Target, a cyanobacterial plasmid stabilization system protein: MNYRLIIKDRATQDLRLLANYILVNGNSDVAVKFLNAAEMTFVQLQKTPGMGKVTQLVVSSLGKIRQWRIKDFQDYLIFYRIEDTTVEILRVFHGARDIADVLSELDEEL

Starting minibinder, 79 residues: SKELERFKEEVLKSPIVDRLISRIKDEDLSRAAAPVKIPGNPDMDGYIQIQRNQDGTYTATVVLPDGKEIVLDESVELN

Predicted starting complex, target first:
Amino acid sequence: MNYRLIIKDRATQDLRLLANYILVNGNSDVAVKFLNAAEMTFVQLQKTPGMGKVTQLVVSSLGKIRQWRIKDFQDYLIFYRIEDTTVEILRVFHGARDIADVLSELDEEL
Amino acid sequence: SKELERFKEEVLKSPIVDRLISRIKDEDLSRAAAPVKIPGNPDMDGYIQIQRNQDGTYTATVVLPDGKEIVLDESVELN
């Protein structure tokens, strides 16, 4: 089964803001490694989209939202869903965020 | 400014842009990034990101060490 990968505009913005934060508070090497690791992780999800943990729905109309950590950057979570044969990358957050807040923001966006 | 435009031209002409686009094509990625030296800042590099657009063109953006983003070209076509 081959899935199409779609990275939503908000996830792209999340990556830009996170990488910017990493650059400013660290260095360009780490920021680049983060962006490249995120992209590699998206490819893994495209190949095996069922591997991510289903996020328990507290307040959400979105159905099954899955989460998976970015390779080598375990503090960062990818939130995604499977729509038919498409893997949609919805958001990328630092893992310290409250899951309920994340789900509420996703519900408002979608 | 004249210095900013020179910097943009130097980065766009460098092999780094071609290398990143080739990697995106070869590995079917949405983006790729690499460190880039910033004139006047010997202590910290920025980075360049190449983003694949839906129409098959590419957007090249440099992010400076202070976090400022400079779009170099929104429709880079390299074949």

The site was a largely helical face of the target, with hydrophobic Leu23, Ala31, Val32 and Leu35 flanked by polar residues including Thr12, Arg16, Asn20 and Glu39. The starting binder met it mainly with β-strands. Binder Tyr47 lay across all four hydrophobic residues, with Val63 against target Leu23 and Ala33 and Pro35 against target Val32. Binder Leu29, Ser30 and Arg31 gathered around target Glu39.

All structures and effects were computed, not measured, with each effect taken from a comparison of predicted interfaces. Each variant was built on and compared with the template, the best design up to that point. Replacements always refer to the binder.

The first variant combined M44I, Q49G, T61F and E69Y, and predicted binding was much weaker. No reliable binding mode emerged. Binder Met44, Gln49 and Glu69 had only grazed the target and Thr61 had no consistent contact, so lost contacts offered little explanation. Glycine often destabilizes a β-strand, but its part could not be separated from the others.

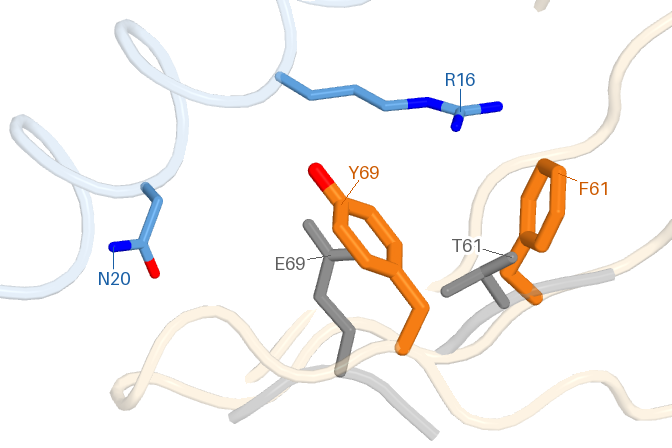
E69Y and T61F are shown with target Arg16 and Asn20, with old side chains gray, new ones orange and target residues blue. These views use one predicted model apiece and draw its polar contacts as dashes; the discussion ignores those that don't recur across predictions.

R31H with E69K was predicted to weaken binding greatly, leaving the binder's placement uncertain. Binder Arg31 had formed a salt bridge with target Glu39 and a hydrogen bond to Thr12, which the shorter, mostly neutral histidine might not reproduce. Binder Lys69 would also have brought positive charge near target Arg16. Either could have contributed.

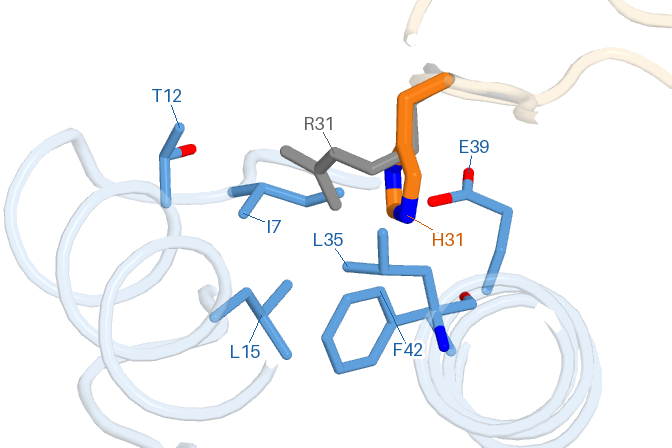
R31H is overlaid on the template's pose, with target Thr12, Leu15 and Glu39.

With Y47S and L64I, the modelled interaction got far weaker and had no dependable geometry. Binder Leu64 had merely brushed target Leu23, whereas Tyr47 had covered the hydrophobic patch. A small, polar serine would leave much of that surface bare, making it the likelier cause.

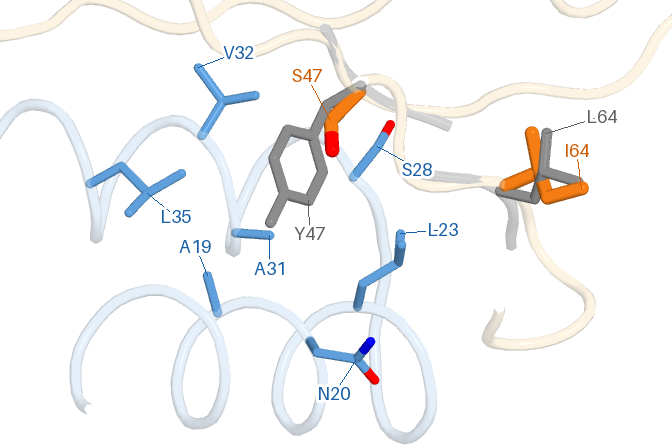
Y47S and L64I are overlaid on the template's pose, with target Leu23, Ala31, Val32 and Leu35.

Y47R together with T61N was predicted to be severely damaging, and the complex could not be modelled with confidence. Binder Thr61 had no regular partner to lose. Arginine at position 47 kept a large side chain but exchanged a flat ring for a flexible, charged group, presumably a poor match for target Leu23 and Val32.

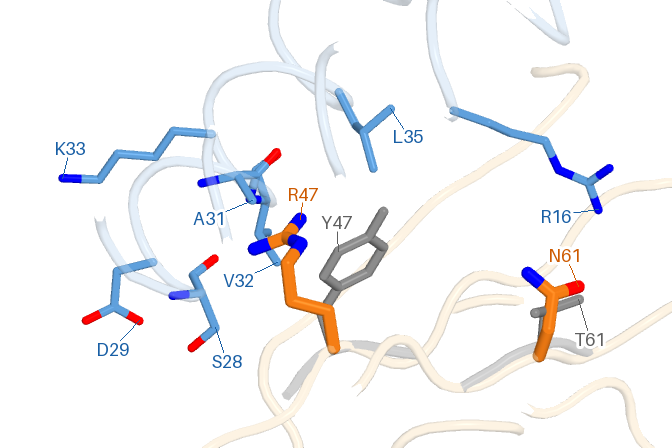
Y47R and T61N are overlaid on the template's pose, with target Arg16, Val32 and Leu35.

Predicted binding was much weaker for R23L, L29N, Q49Y and G67H combined, with no trustworthy arrangement of the chains. Of the original binder residues, only Leu29 had made firm contact, against target Glu39. Gly67 had skimmed target Asn20 and Val24, where a histidine might have lacked room, but the cause remained unresolved.

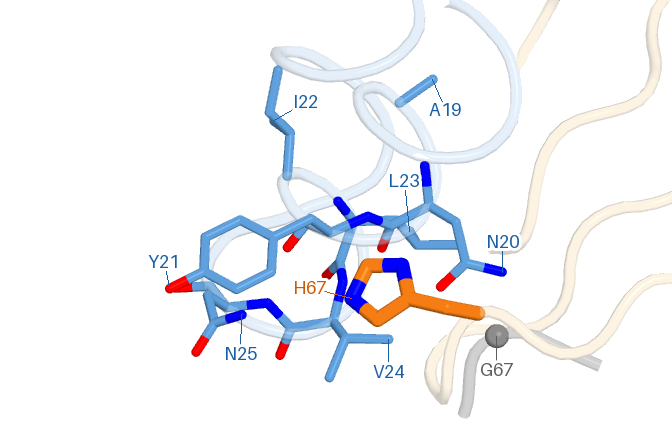
G67H is overlaid on the template's pose, with target Asn20, Leu23 and Val24.

The pair A33T and V63I was predicted to weaken binding sharply, and the binder found no convincing position. Binder Ala33 had rested on target Val32, and Val63 on target Leu23. Both replacements enlarged a side chain already in contact, suggesting crowding at one or both sites.

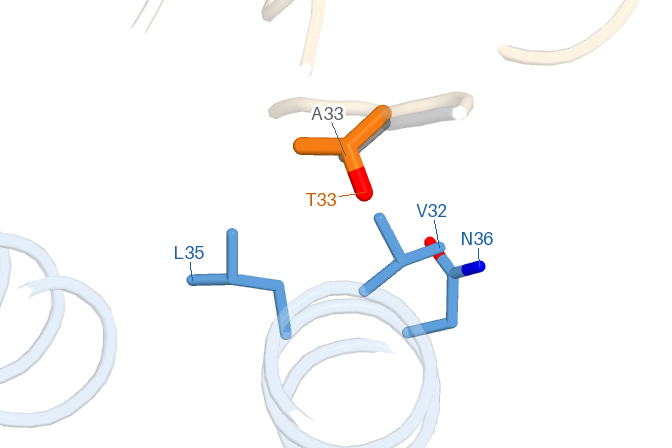
A33T is overlaid on the template's pose, with target Val32, Leu35 and Asn36.

Q49L with P65A was predicted to be tolerated, with little net change. Binder Leu49 settled against target Arg16 and Ala65 against target Leu23, where the old residues had made only glancing contact. Other contacts were gained, including a hydrogen bond from binder Arg23 to target Asn36, while binder Leu29 lost its contact with target Glu39. The template was kept.

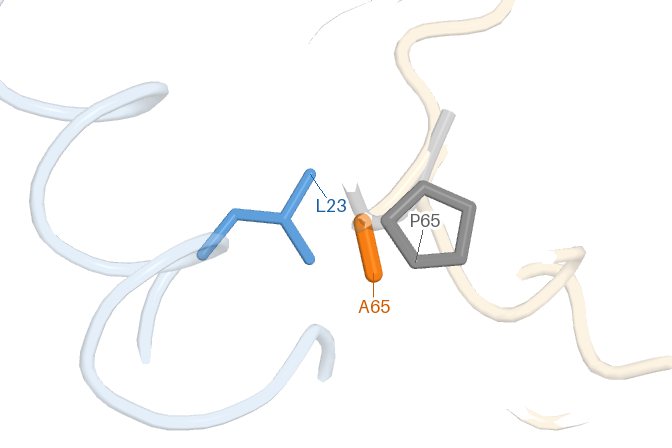
P65A is shown with target Leu23.

For A32S with Q49A, predicted binding was stronger, and this variant became the template. Binder Ser32 only grazed target Asn36, as the alanine had, and Ala49 gave up the glutamine's faint contacts with target Arg16 and Leu35. Binder Arg31 now lay against target Glu39. The replaced residues' own contacts did not explain the gain.

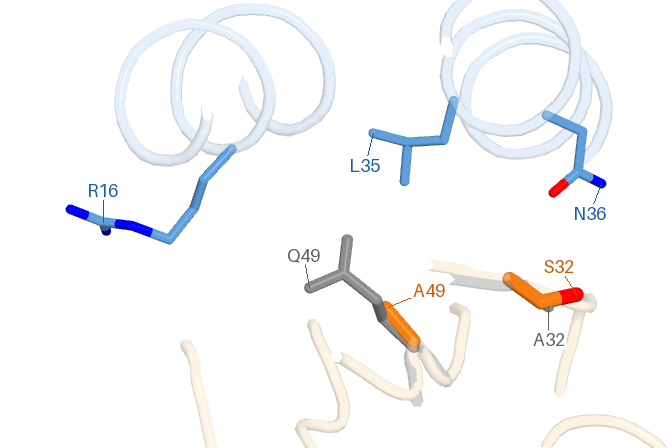
A32S and Q49A are shown with target Arg16, Leu35 and Asn36.

S30I and Y47T together made the modelled interaction far weaker, with no credible binding mode. Binder Ser30 had bonded to target Glu39 through its backbone, which isoleucine could in principle also do. Threonine could not span the patch covered by binder Tyr47, so loss of the ring was again the more plausible cause.

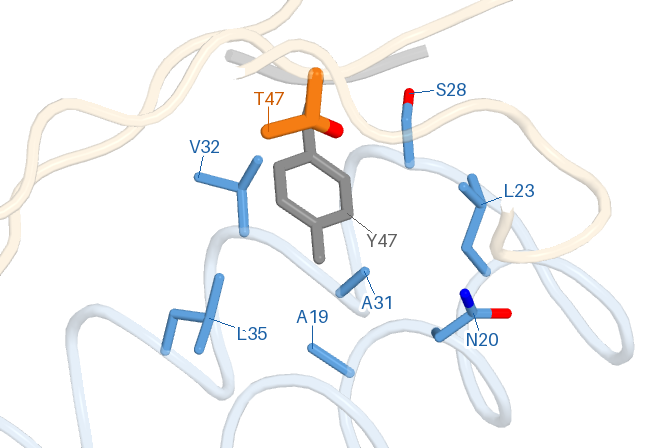
Y47T is overlaid on the template's pose, with target Leu23, Ala31, Val32 and Leu35.

L64F with E69V was predicted to be highly damaging. In the current template, binder Glu69 lay against target Arg16 and formed a salt bridge with it, whereas valine scarcely reached it. Binder Phe64 stayed marginal to target Leu23, and the contact between binder Arg31 and target Glu39 was lost, although Tyr47 and Val63 gained contacts. The damage could not be assigned to the missing salt bridge alone.

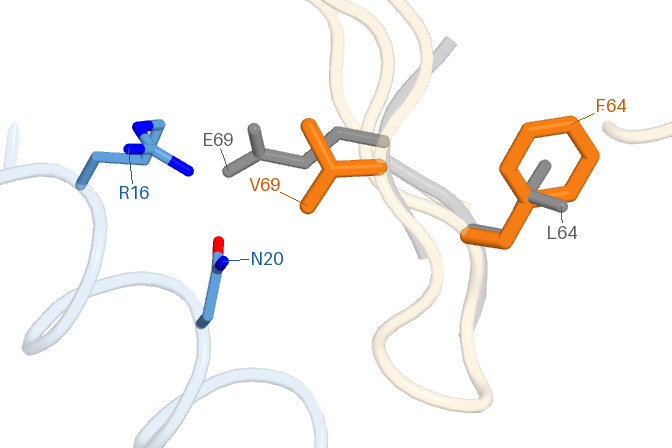
E69V and L64F are shown with target Arg16 and Asn20.

Combining A33T, P35K, Y47F and L64I left predicted binding much weaker and the binder's position in doubt. Binder Ala33 had been nestled against target Val32 and Leu35, with a backbone hydrogen bond to Asn36. Binder Pro35 and Tyr47 had also touched target Val32, so several neighbouring contacts were altered at once.

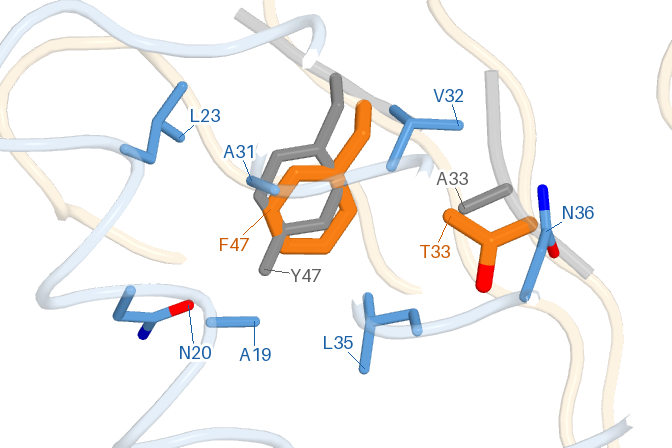
Y47F and A33T are shown with target Leu23, Val32, Leu35 and Asn36.

R31M with A49L was predicted to strengthen binding, and both were carried forward. Binder Arg31 had by then only leaned on target Glu39, whereas Met31 contacted Thr12, Leu15 and Glu39 and made a backbone hydrogen bond to Glu39. Binder Leu49 reached target Arg16, which alanine had not. Binder Ser30 gained a hydrogen bond to target Glu39, while Ala33 loosened its hold on target Val32 and Asn36. The nonpolar side chains probably suited target Leu15 and the hydrocarbon portions of its neighbours, though their separate effects were unknown.

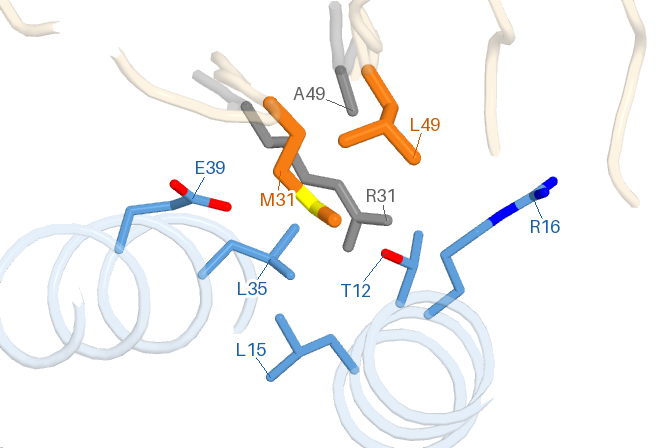
R31M and A49L are shown with target Thr12, Leu15, Arg16 and Glu39.

S1M with A33T was predicted to weaken binding markedly. Binder Thr33 pressed on target Val32 and Leu35, which the alanine now only brushed, but binder Met31 lost its contact with target Thr12. Position 1 had no lasting contact in either form, making threonine the probable cause. Its branched side chain may have wedged the strand out of place.

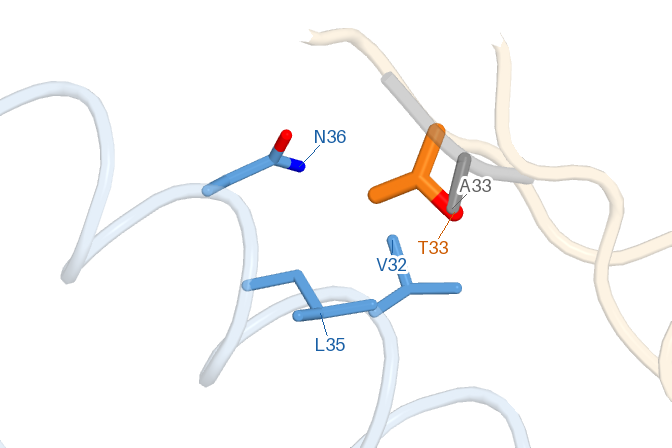
A33T is shown with target Val32, Leu35 and Asn36.

With D28N, P35T, M44R and S75N, the modelled interaction got stronger, and all four entered the template. Binder Thr35 exchanged proline's contact with target Val32 for hydrogen bonds to target Ser28 and Asp29. Binder Arg44 reached the backbone of target Leu23 and Gly26, where methionine had no stable contact. Carbonyls exposed at a helix end are natural acceptors for arginine. Binder Asn28 remained marginal to target Gln46 and Asn75 had no regular partner, so positions 35 and 44 were the likelier contributors.

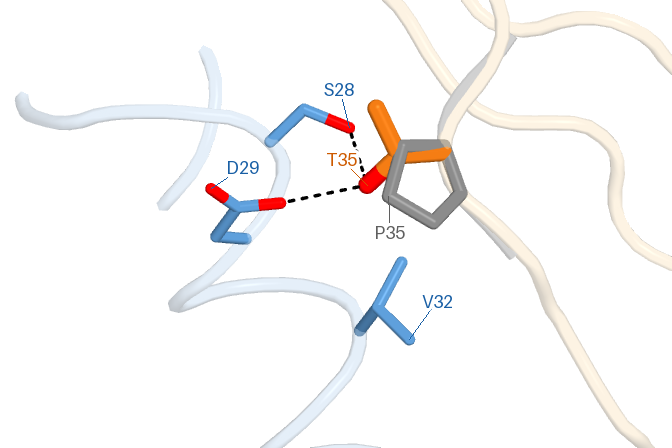
P35T is shown with target Ser28, Asp29 and Val32.

Predicted binding was weaker with Y47F and L49I. Binder Phe47 kept target Leu23, Ala31 and Val32 and added Ala19, but lost Leu35. Binder Ile49 met target Arg16 as leucine had, and Val63 gained contact with target Asn20. The ring may have shifted without its hydroxyl, although an effect of isoleucine could not be excluded.

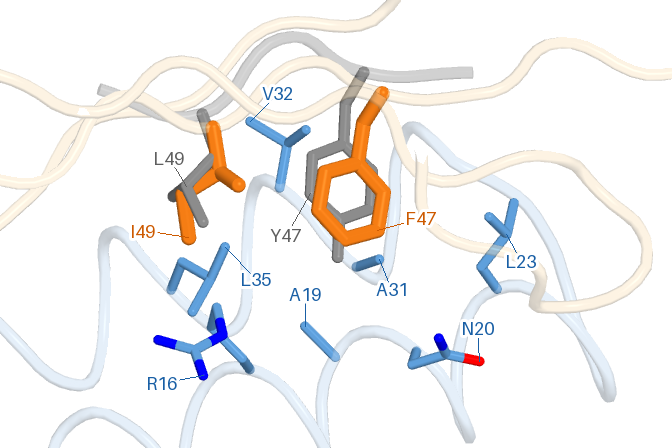
Y47F and L49I are shown with target Arg16, Ala19, Leu23 and Leu35.

A34V with E69I left predicted binding essentially unchanged and was not adopted. Binder position 34 still only skimmed target Val32. Binder Ile69 lost the salt bridge with target Arg16, Thr35 lost its hydrogen bonds while staying against target Asp29, and Met31 no longer rested on target Glu39. The salt bridge thus appeared dispensable here, casting some suspicion on L64F in the earlier pairing with E69V.

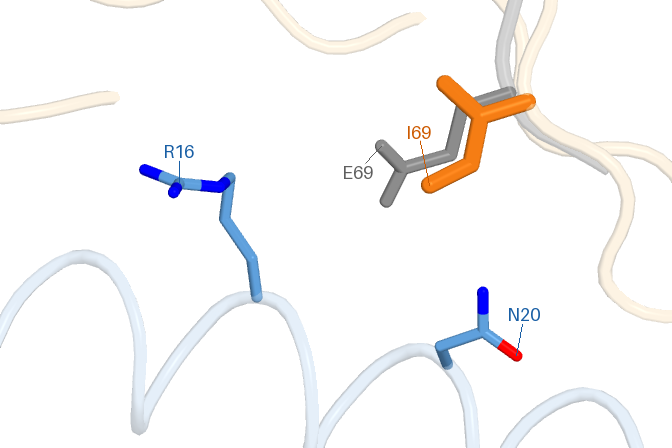
E69I is shown with target Arg16 and Asn20.

L29P with Y47R was predicted to be strongly damaging. Binder Arg47 hydrogen-bonded to target Asn20 and kept Leu35, but abandoned Leu23, Ala31 and Val32. Binder Pro29 retained little of leucine's contact with target Glu39, and Met31 shifted toward target Leu35 and Ala38, losing Thr12 and its backbone bond to Glu39. Both the uncovered patch and the altered loop could have mattered.

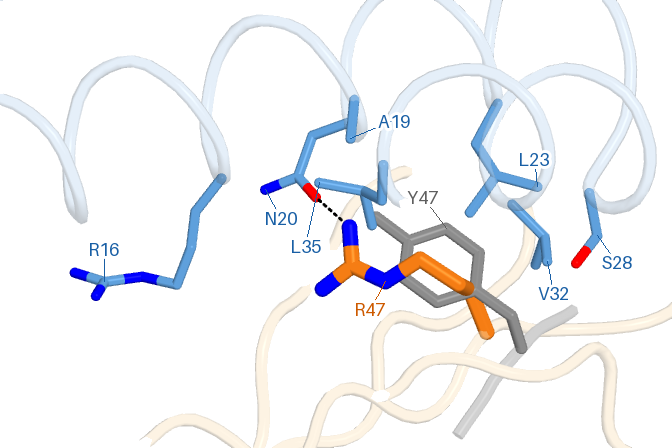
Y47R is shown with target Asn20, Leu23, Val32 and Leu35.

For R23K with S30T, predicted binding was about the same, and the template stood. Binder Thr30 preserved serine's hydrogen bonds to target Glu39 and added contact with Ile7, while Lys23 lost arginine's hydrogen bond to target Asn36. Binder Met31 traded side-chain contact with target Glu39 for Arg16 and Leu35. Gains and losses may have cancelled.

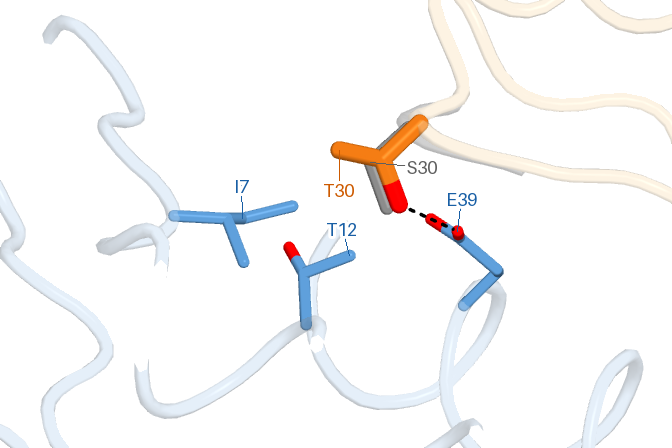
S30T is shown with target Ile7, Thr12 and Glu39.

Q51V with Q54E was predicted to be tolerated but brought no gain. Binder Gln51 had lain against target Arg16 and hydrogen-bonded to it, whereas valine only grazed target Thr12. Binder Glu54 came near the like-charged target Asp9, and Thr35 lost its hydrogen bonds. The contacts did not explain why these changes cost so little.

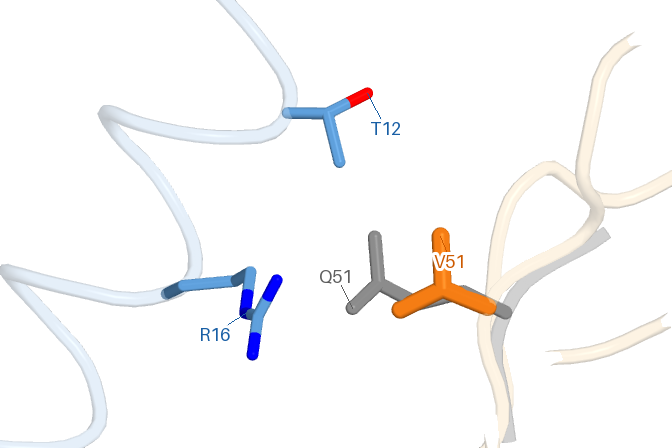
Q51V is shown with target Thr12 and Arg16.

The best design carried D28N, R31M, A32S, P35T, M44R, Q49L and S75N. Its interface was modelled with confidence, and its predicted binding was far stronger than that of the starting binder.

Final sequence: SKELERFKEEVLKSPIVDRLISRIKDENLSMSAATVKIPGNPDRDGYILIQRNQDGTYTATVVLPDGKEIVLDENVELN

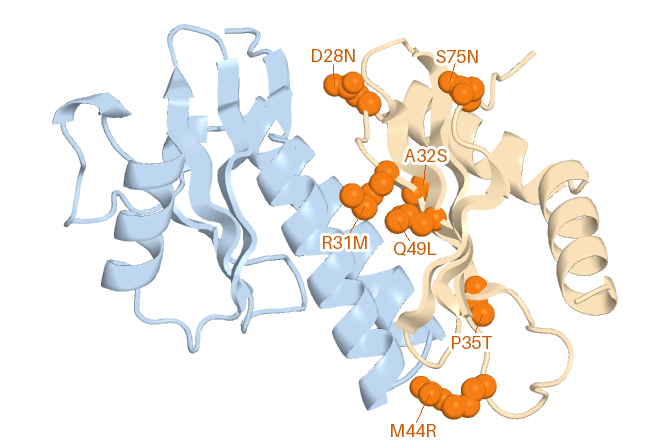
The whole final complex is shown with the target pale blue, the binder pale orange and side chains that differ from the start as orange spheres.

Overall, the predictions favored tyrosine at binder position 47, covering target Leu23, Ala31, Val32 and Leu35, with Val63 adjoining target Leu23. Every variant that replaced Tyr47 had weaker predicted binding, although each also carried other changes. Flexible nonpolar residues were favored as a pair: binder Met31 against target Thr12, Leu15 and Glu39, and Leu49 against target Arg16.

Around this core, the favored design offered hydrogen bonds. Binder Ser30, for which threonine also served, engaged target Glu39, Thr35 met target Ser28 and Asp29, and Arg44 reached the backbone of target Leu23 and Gly26. The backbones of binder Gly46 and Gly67 bonded to target Ser28 and Asn20, respectively. The polar contacts of binder Arg23, Gln51 and Glu69, and even the hydrogen bonds of Thr35, could be lost in some variants at little predicted cost.

The predictions argued most consistently against small or charged residues at binder position 47 and against threonine in place of Ala33. Replacing binder Leu64 was also disfavored, though only ever alongside other changes.